The target was a bacterial methylated-DNA/protein-cysteine methyltransferase, a protein that repairs alkylated DNA. The site comprised helical surfaces and adjoining loops, and the binder was a 119-residue nanobody.

Target sequence: MNTFEKIYELVAKIPRGKVTTYKALATLSGTNPKVVGYALHVNKDPDSVPCHRVINSKGRISEGYAFGGPKIQQKMLEKEGVVFDKTGITNLKKFGYLI

Starting nanobody sequence: EVQLVESGGGLVKPGGSLRLSCAASGFSISEYDNFWFRQAPGKEREFVSAIFRDGETSYADSVKGRFTISRDNAKNSLYLQMNSLRAEDTAVYYCVTAEYIGSRFINYWGQGTLVTVSS

Folding the sequences together gives this model.
């Protein structure tokens, strides 16, 4: 299974209302977070591979979210029940998902 | 106008080596992230290697230890040194330049260069 297929398989496991990080995905897929970021940008099947559920290790949304930018990504996660503080940080202990 | 032109593909026996080149024009490759992708007949395009604007590199597991990505900023060119080639490395290889940080997405592909690894 190639690098991108492995990344997409992992992301597909993240349930609604939960998030994971670029770093966690990179570790599990044997690559680095920048490759994960690019793979999520070029994801052709966002309905099956919910890339909006991937944020950085500080609990913050990436500035470069490909499907409408960080405001759209945050709205999508908030609609799923994820809570962000006024600085745009979510509690990874509460909302993080162990794949 | 942005252009990426790959070269250096060809026919090689298993265990052999090839060096692919990608000449960029219309932009400076050092300001972007650069990738090699490949597509074997009947398969999806797959990630091979990356060199990021900060110089960090990454490789698919299938090519680690055999392939080396590099960049020459003065020549505005990207390279892929391919050693210990195997039949499964047969594919069209594409040079890719991308920016995906911030609100801007840029994703340019070359036309590809064919690598055939056969006895």
């Amino acid at each position: 299974m190639n690098t991108f297929e492995k990344i997409y398989e992992l992301v597909a496991k993240i349930p609604r209302g939960k998030v994971t990080t670029y770093k966690a995905l990179a570790t599990l897929s044997g690559t680095n977070p920048k490759v994960v970021g690019y793979a999520l940008h070029v994801n052709k099947d966002p309905d099956s591979v919910p890339c909006h559920r991937v944020i950085n290790s500080k609990g913050r949304i990436s500035e470069g979210y490909a499907f409408g930018g960080p405001k759209i990504q945050q709205k999508m996660l908030e609609k799923e029940g994820v809570v962000f503080d006024k600085t745009g940080i979510t509690n990874l202990k509460k909302f993080g998902y162990l794949i | 106008e942005v252009q990426l032109v790959e070269s250096g593909g060809g026919l090689v026996k298993p265990g052999g080596s090839l060096r692919l080149s990608c000449a960029a024009s219309g932009f400076s490759i050092s300001e972007y992230d650069n990738f090699w992708f490949r597509q074997a007949p009947g398969k999806e395009r797959e990630f091979v290697s990356a060199i990021f604007r900060d110089g960090e590199t990454s490789y698919a597991d299938s090519v680690k230890g055999r392939f080396t990505i590099s960049r020459d900023n003065a020549k505005n060119s990207l390279y892929l040194q391919m050693n210990s080639l195997r039949a499964e490395d047969t594919a069209v290889y594409y040079c890719v330049t991308a920016e995906y940080i911030g609100s801007r997405f840029i994703n340019y592909w070359g036309q590809g260069t064919l690598v055939t690894v056969s006895s």

All structures and binding outcomes were computed, with outcomes reflecting predicted interface quality, and none was checked by experiment. Numbering is sequential along each chain and follows no antibody scheme.

In the starting model, binder Phe35, Phe37, Ala98 and Asn107 surrounded target Tyr38, while binder Tyr100 and Phe105 met target His41. The binder's CDR2 loop engaged target Thr31, Lys34 and Val35, and its framework covered the target's N-terminus. Each trial made replacements in the binder and was compared with the reference, the best design up to that point.

## Trial 1: position 52

With phenylalanine 52 changed to tyrosine, the binder was predicted to underperform the reference. This CDR2 phenylalanine had rested against target Lys34 and Val35, whereas the variant could not be placed reliably. The added hydroxyl may have been hard to accommodate beside their aliphatic atoms.

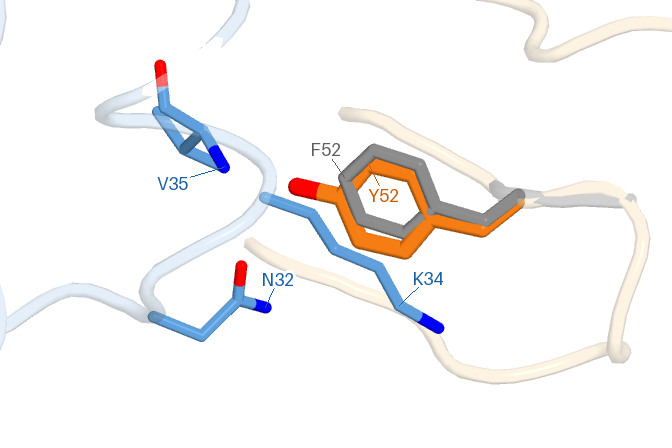
Phenylalanine 52 (gray) to tyrosine (orange), overlaid on the reference pose, with target Asn32, Lys34 and Val35 (blue). Here and below, any dashes link polar atoms that lie close in one sampled model; the discussion ignores those that don't recur across predictions.

## Trial 2: positions 56, 58 and 103

Changing glutamate 56 to glutamine, serine 58 to leucine and serine 103 to asparagine weakened predicted binding. Binder Glu56 had formed a salt bridge with target Lys34, and binder Ser58 a hydrogen bond with target Thr31, while position 103 only grazed target Glu63. The new pose was uncertain, but losing both the charge and the hydroxyl plausibly loosened CDR2's hold.

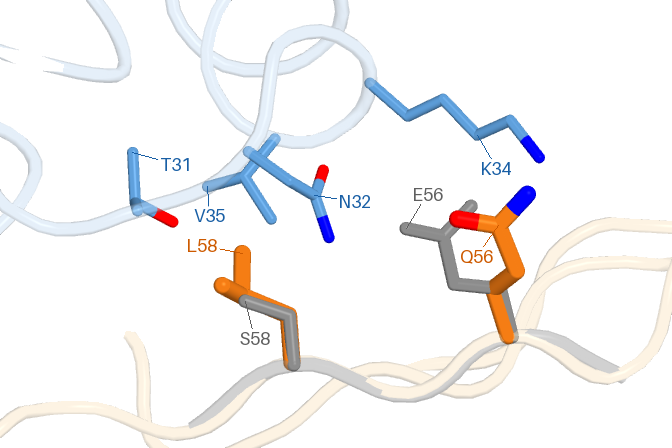
Serine 58 to leucine and glutamate 56 to glutamine, overlaid on the reference pose, with target Thr31 and Lys34.

## Trial 3: positions 100, 102 and 105

Binding was evaluated for tyrosine 100 to asparagine, glycine 102 to proline and phenylalanine 105 to tyrosine, which together hurt predicted affinity. Both original CDR3 rings had touched target His41, and the glycine had skimmed target Glu63. No dependable pose emerged. Altered packing or a proline-constrained backbone could have been responsible.

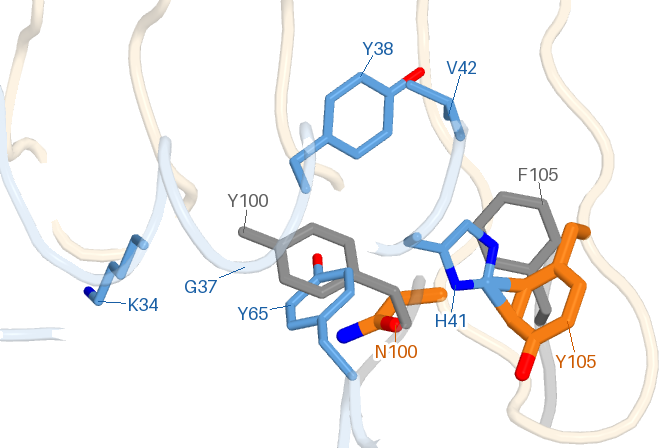
Phenylalanine 105 to tyrosine and tyrosine 100 to asparagine, with target Tyr38 and His41.

## Trial 4: positions 98, 100 and 102

Changing alanine 98 to leucine, tyrosine 100 to phenylalanine and glycine 102 to asparagine gave a binder expected to stick less tightly. The small alanine had sat against target Tyr38, where leucine may have been too bulky. With the variant's placement unresolved, the replacements near target His41 and Glu63 remained possible causes too.

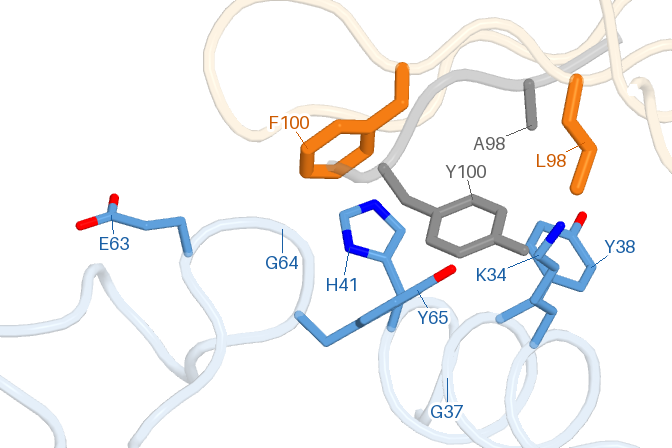
Tyrosine 100 to phenylalanine and alanine 98 to leucine, with target Tyr38 and His41.

## Trial 5: position 56

As long as it carried glutamate 56 to tyrosine, the binder was expected to trail the reference. The glutamate had paired with target Lys34, and a neutral ring cannot form that salt bridge. This suggested that the charge mattered, although the new contacts could not be established.

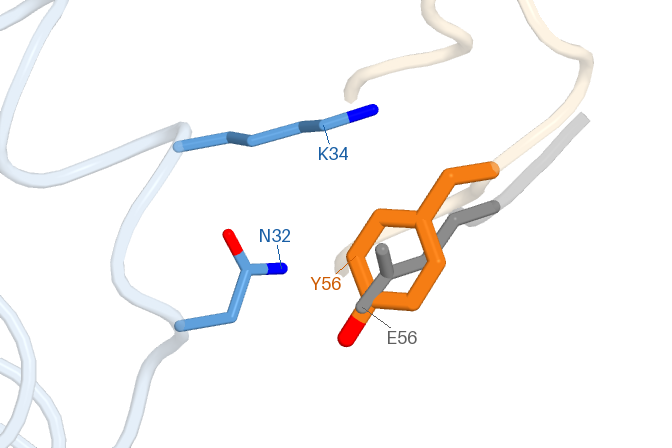
Glutamate 56 to tyrosine, with target Asn32 and Lys34.

## Trial 6: positions 35, 52 and 107

Changing phenylalanine 35 to tyrosine, phenylalanine 52 to tyrosine and asparagine 107 to methionine weakened modelled binding. Target Tyr38 had packed against binder Phe35 in CDR1 and hydrogen-bonded to binder Asn107, a role that methionine fills poorly. The variant, which had no reliable pose, also carried the unfavorable replacement from trial 1, so the other two could not be judged.

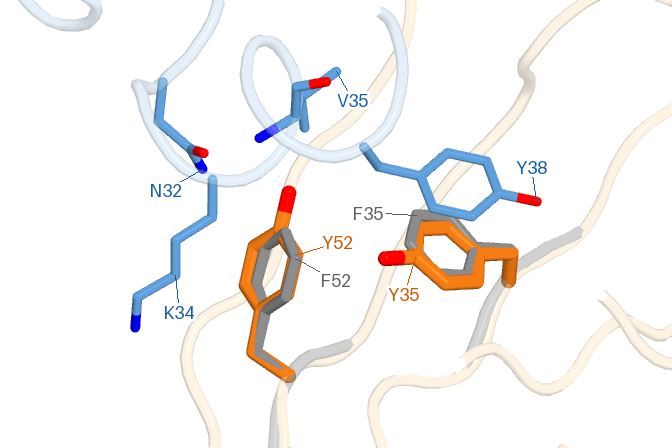
Phenylalanines 52 and 35 to tyrosine, overlaid on the reference pose, with target Lys34, Val35 and Tyr38.

## Trial 7: positions 57, 102 and 105

Binding was computed for threonine 57 to glutamine, glycine 102 to tyrosine and phenylalanine 105 to lysine, which together hurt it. The first two positions had only brushed target Asn32 and Glu63, respectively. Losing the ring against target His41 was therefore a plausible cause, though the variant's geometry remained uncertain.

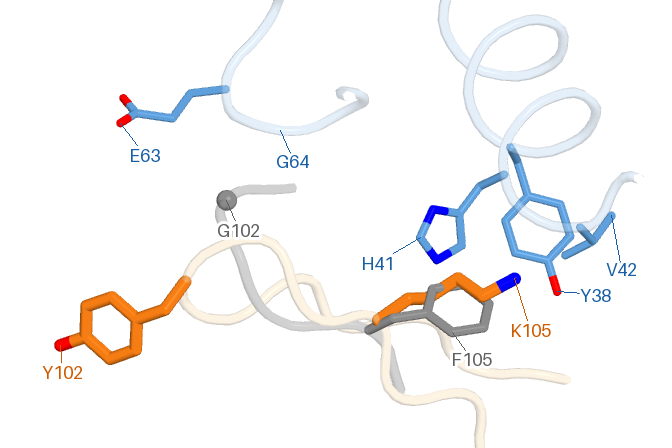
Phenylalanine 105 to lysine and glycine 102 to tyrosine, with target Tyr38, His41 and Glu63.

## Trial 8: positions 32, 98 and 106

Put simply, tyrosine 32 to arginine, alanine 98 to serine and isoleucine 106 to lysine made the modelled binder stick less tightly. Only the alanine had made steady contact, with target Tyr38. The variant could not be positioned with confidence, and the contacts did not explain the decline.

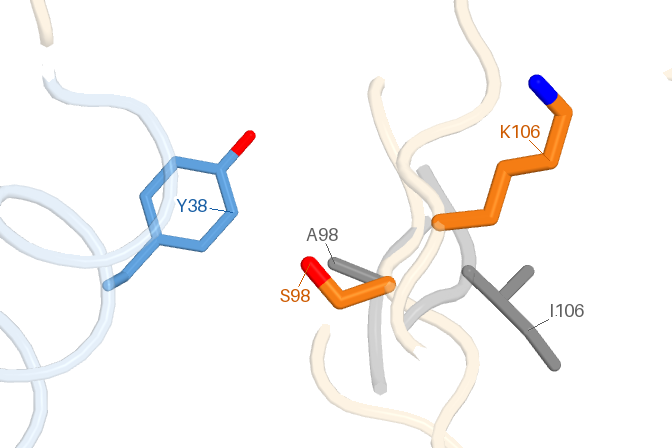
Alanine 98 to serine and isoleucine 106 to lysine, overlaid on the reference pose, with target Tyr38.

## Trial 9: position 58

With serine 58 changed to leucine alone, the binder was predicted to fall behind the reference. Leucine is larger and lacks the hydroxyl that had bonded to target Thr31, and either difference may have mattered. No trustworthy pose was obtained, but this part of trial 2 was unfavorable by itself.

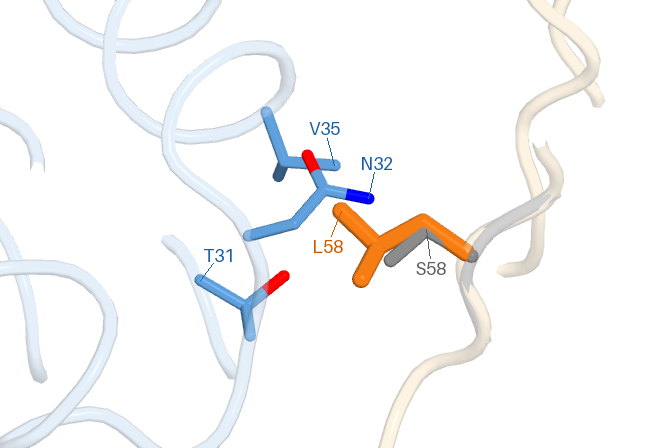
Serine 58 to leucine, overlaid on the reference pose, with target Thr31, Asn32 and Val35.

## Trial 10: positions 58, 100 and 102

Changing serine 58 to glutamine, tyrosine 100 to lysine and glycine 102 to leucine weakened predicted binding. These positions had met target Thr31, His41 and, marginally, Glu63, and their new contacts were unresolved. Glutamine may have been too long to reproduce the serine's hydrogen bond, although its effect was not isolated.

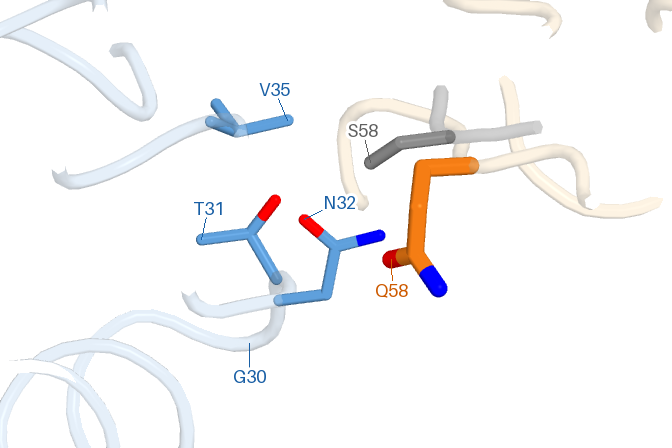
Serine 58 to glutamine, with target Gly30, Thr31, Asn32 and Val35.

## Trial 11: position 52

Binding was evaluated for phenylalanine 52 to leucine, which lowered predicted affinity. Leucine kept the position hydrophobic but gave no convincing pose, suggesting that the flat ring fitted target Lys34 and Val35 better. The starting design remained the reference.

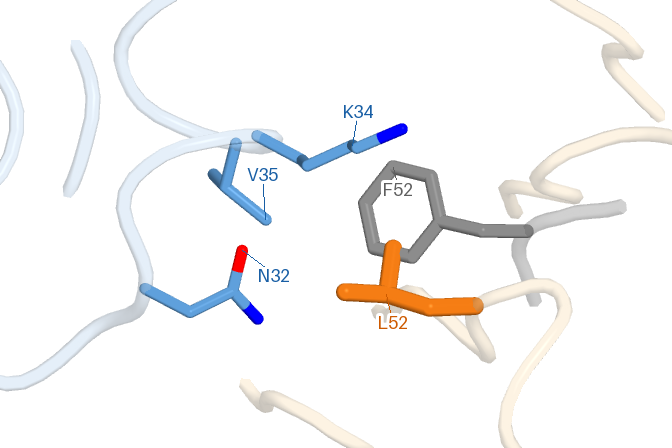
Phenylalanine 52 to leucine, with target Asn32, Lys34 and Val35.

## Trial 12: position 100

Changing tyrosine 100 to arginine gave a binder predicted to stick far more tightly. The tyrosine had leaned on target His41, whereas the arginine lay against target Gly64 in a loop. Binder Asn107 also gained packing with target Tyr38. The long, flexible side chain may have let CDR3 settle better, but it formed no salt bridge, and these modest changes did not fully explain so large a gain. This variant became the reference.

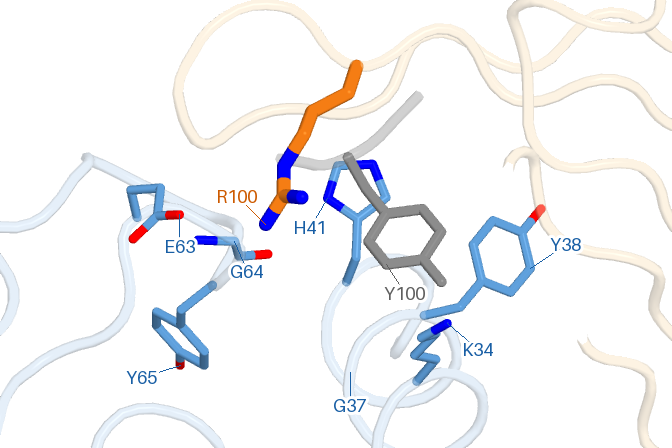
Tyrosine 100 to arginine, with target Tyr38, His41, Glu63 and Gly64.

## Trial 13: position 56

With glutamate 56 changed to tyrosine in the new reference, the binder was predicted to perform far worse. Here the glutamate had made a hydrogen bond to target Asn32 as well as the salt bridge to target Lys34. The variant again lacked a reliable pose, consistent with a preference for the carboxylate in both backgrounds.

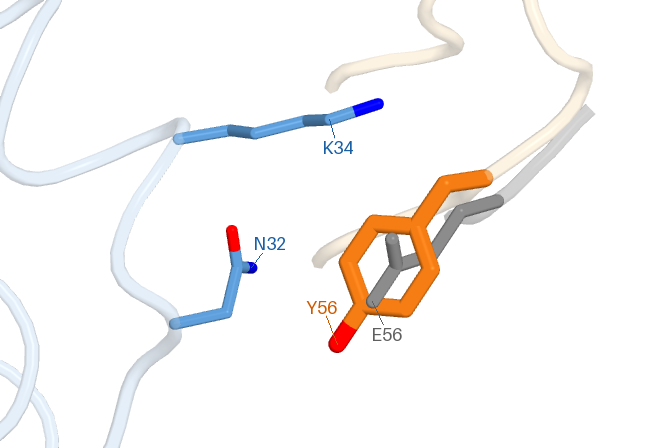
Glutamate 56 to tyrosine, with target Asn32 and Lys34.

## Trial 14: position 105

Changing phenylalanine 105 to asparagine greatly weakened computed binding. The ring had packed against target Tyr38 and His41, and a backbone hydrogen bond had also linked this position to the histidine. The new placement was uncertain, but a small polar amide probably could not replace that broad aromatic surface.

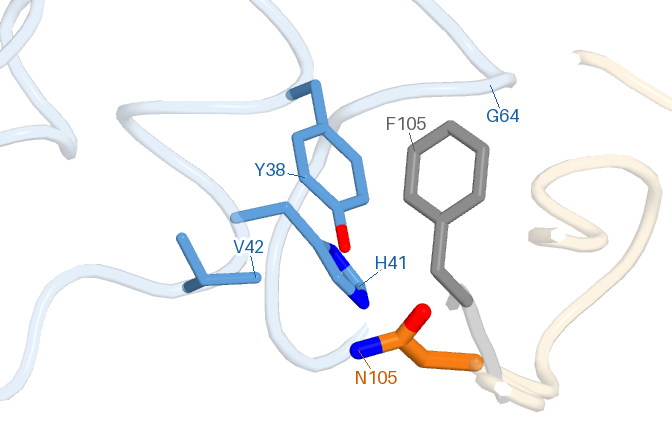
Phenylalanine 105 to asparagine, with target Tyr38, His41 and Val42.

## Trial 15: positions 52, 103 and 107

Binding was modelled for phenylalanine 52 to glutamine, serine 103 to glutamate and asparagine 107 to methionine, which together hurt it severely. They removed the ring beside target Lys34 and Val35 and the amide bonded to target Tyr38. They also put a negative charge where serine had skimmed the target loop carrying Glu63. Any of these could have contributed, and no clear pose distinguished them.

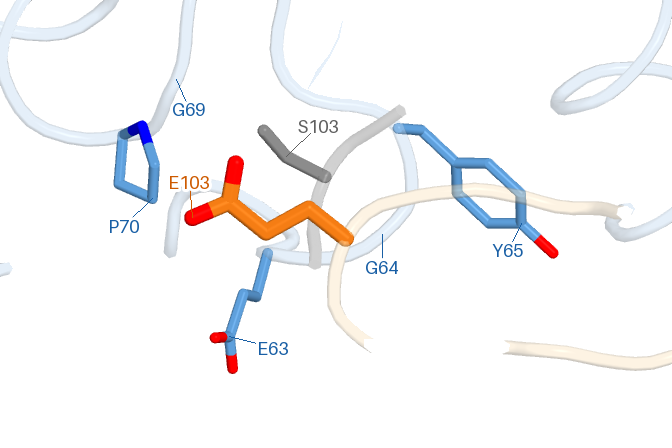
Serine 103 to glutamate, with target Glu63, Tyr65 and Gly69.

## Trial 16: positions 98, 103 and 107

Put simply, alanine 98 to threonine, serine 103 to tyrosine and asparagine 107 to tryptophan made the modelled binder stick far more tightly. Binder Thr98 kept the packing against target Tyr38 and added a hydrogen bond to it. Where serine had made only glancing contact, binder Tyr103 lay across target Ala66, Gly68, Gly69 and Pro70, and it formed a backbone hydrogen bond with target His41. Glycine-rich loops leave their backbone exposed, which probably suited a flat ring.

Binder Trp107 gave up the asparagine's hydrogen bond but covered target Val42 as well as Tyr38. Elsewhere, binder Asp33 gained packing and a hydrogen bond with target Tyr38, while binder Phe37 lost contact with it. Binder Phe52 exchanged target Val35 for Asn32. No single replacement could be credited, and all three were carried into the new reference.

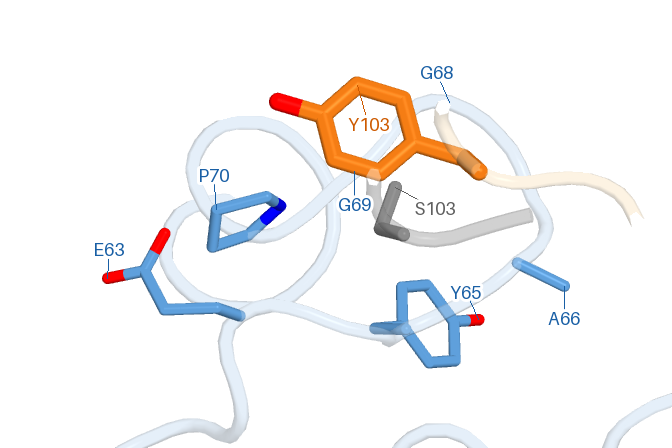
Serine 103 to tyrosine, with target Ala66, Gly68, Gly69 and Pro70.

## Trial 17: position 52

As long as it carried phenylalanine 52 to threonine, the binder was expected to fall far short of the reference. The ring had spanned target Asn32 and Lys34, which a short, branched side chain probably could not do. As with tyrosine and leucine here, no dependable pose resulted.

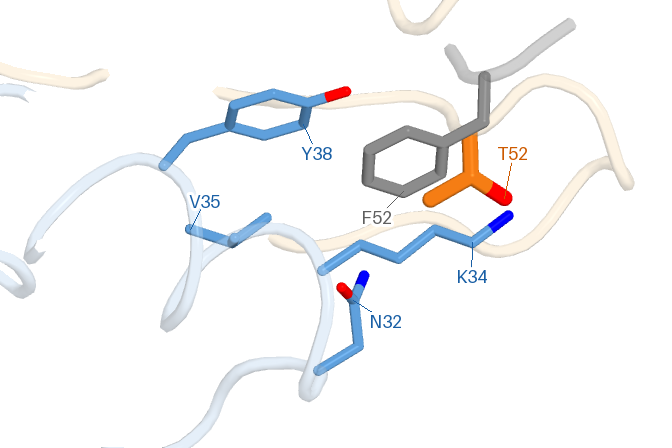
Phenylalanine 52 to threonine, with target Asn32, Lys34, Val35 and Tyr38.

## Trial 18: positions 59, 105 and 107

Changing tyrosine 59 to isoleucine, phenylalanine 105 to proline and tryptophan 107 to valine sharply weakened predicted binding. The tyrosine had scarcely reached target Gly30, but the two CDR3 rings had together covered target Tyr38, His41 and Val42. Their loss seemed the likelier cause, though the new contacts were undetermined and the effects inseparable.

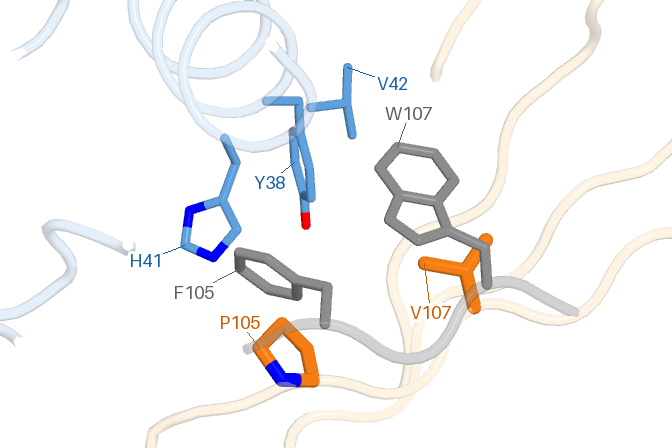
Phenylalanine 105 to proline and tryptophan 107 to valine, overlaid on the reference pose, with target Tyr38, His41 and Val42.

## Final design and interface preferences

The variant from trial 16 ranked highest, with a confidently modelled interface and far better predicted binding than the start. It carried alanine 98 to threonine, tyrosine 100 to arginine, serine 103 to tyrosine and asparagine 107 to tryptophan.

Final nanobody sequence: EVQLVESGGGLVKPGGSLRLSCAASGFSISEYDNFWFRQAPGKEREFVSAIFRDGETSYADSVKGRFTISRDNAKNSLYLQMNSLRAEDTAVYYCVTTERIGYRFIWYWGQGTLVTVSS

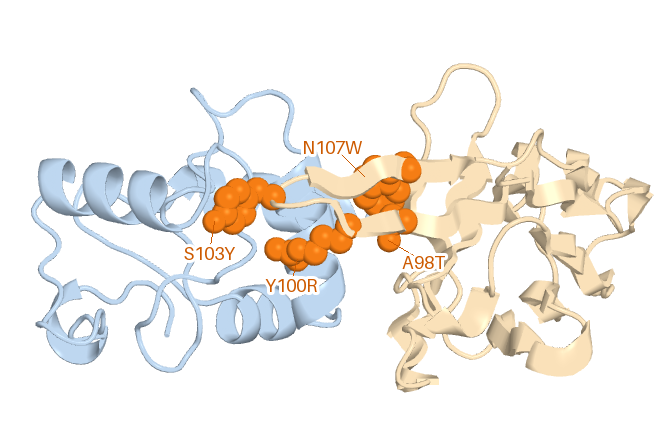
The final complex, with the target pale blue, the binder pale orange and side chains that differ from the start as orange spheres.

The predictions favored surrounding target Tyr38 with aromatic side chains (binder Phe35, Phe105 and Trp107) and compact hydrogen-bonding partners (binder Asp33 and Thr98). The best combination also laid binder Tyr103 over the target's glycine-rich loop. Arginine was strongly preferred to tyrosine at binder position 100, although it was not among the final design's steady contacts.

Along target Thr31 to Lys34, the models favored the original CDR2: a plain phenyl ring at binder position 52, a carboxylate at 56 and a small hydroxyl-bearing side chain at 58. Binder Asp54 and Asp61 formed salt bridges with target Lys34 and Lys6, respectively, and binder Phe37, Glu46 and Phe47 covered the target's N-terminus, but these positions were never varied.

The clearest changes to avoid, according to the predictions, were replacing binder Phe52, even with tyrosine or leucine, trading the charge at 56 for a ring, putting a bulky hydrophobic residue at 58, and exchanging the ring at 105 for a small polar group.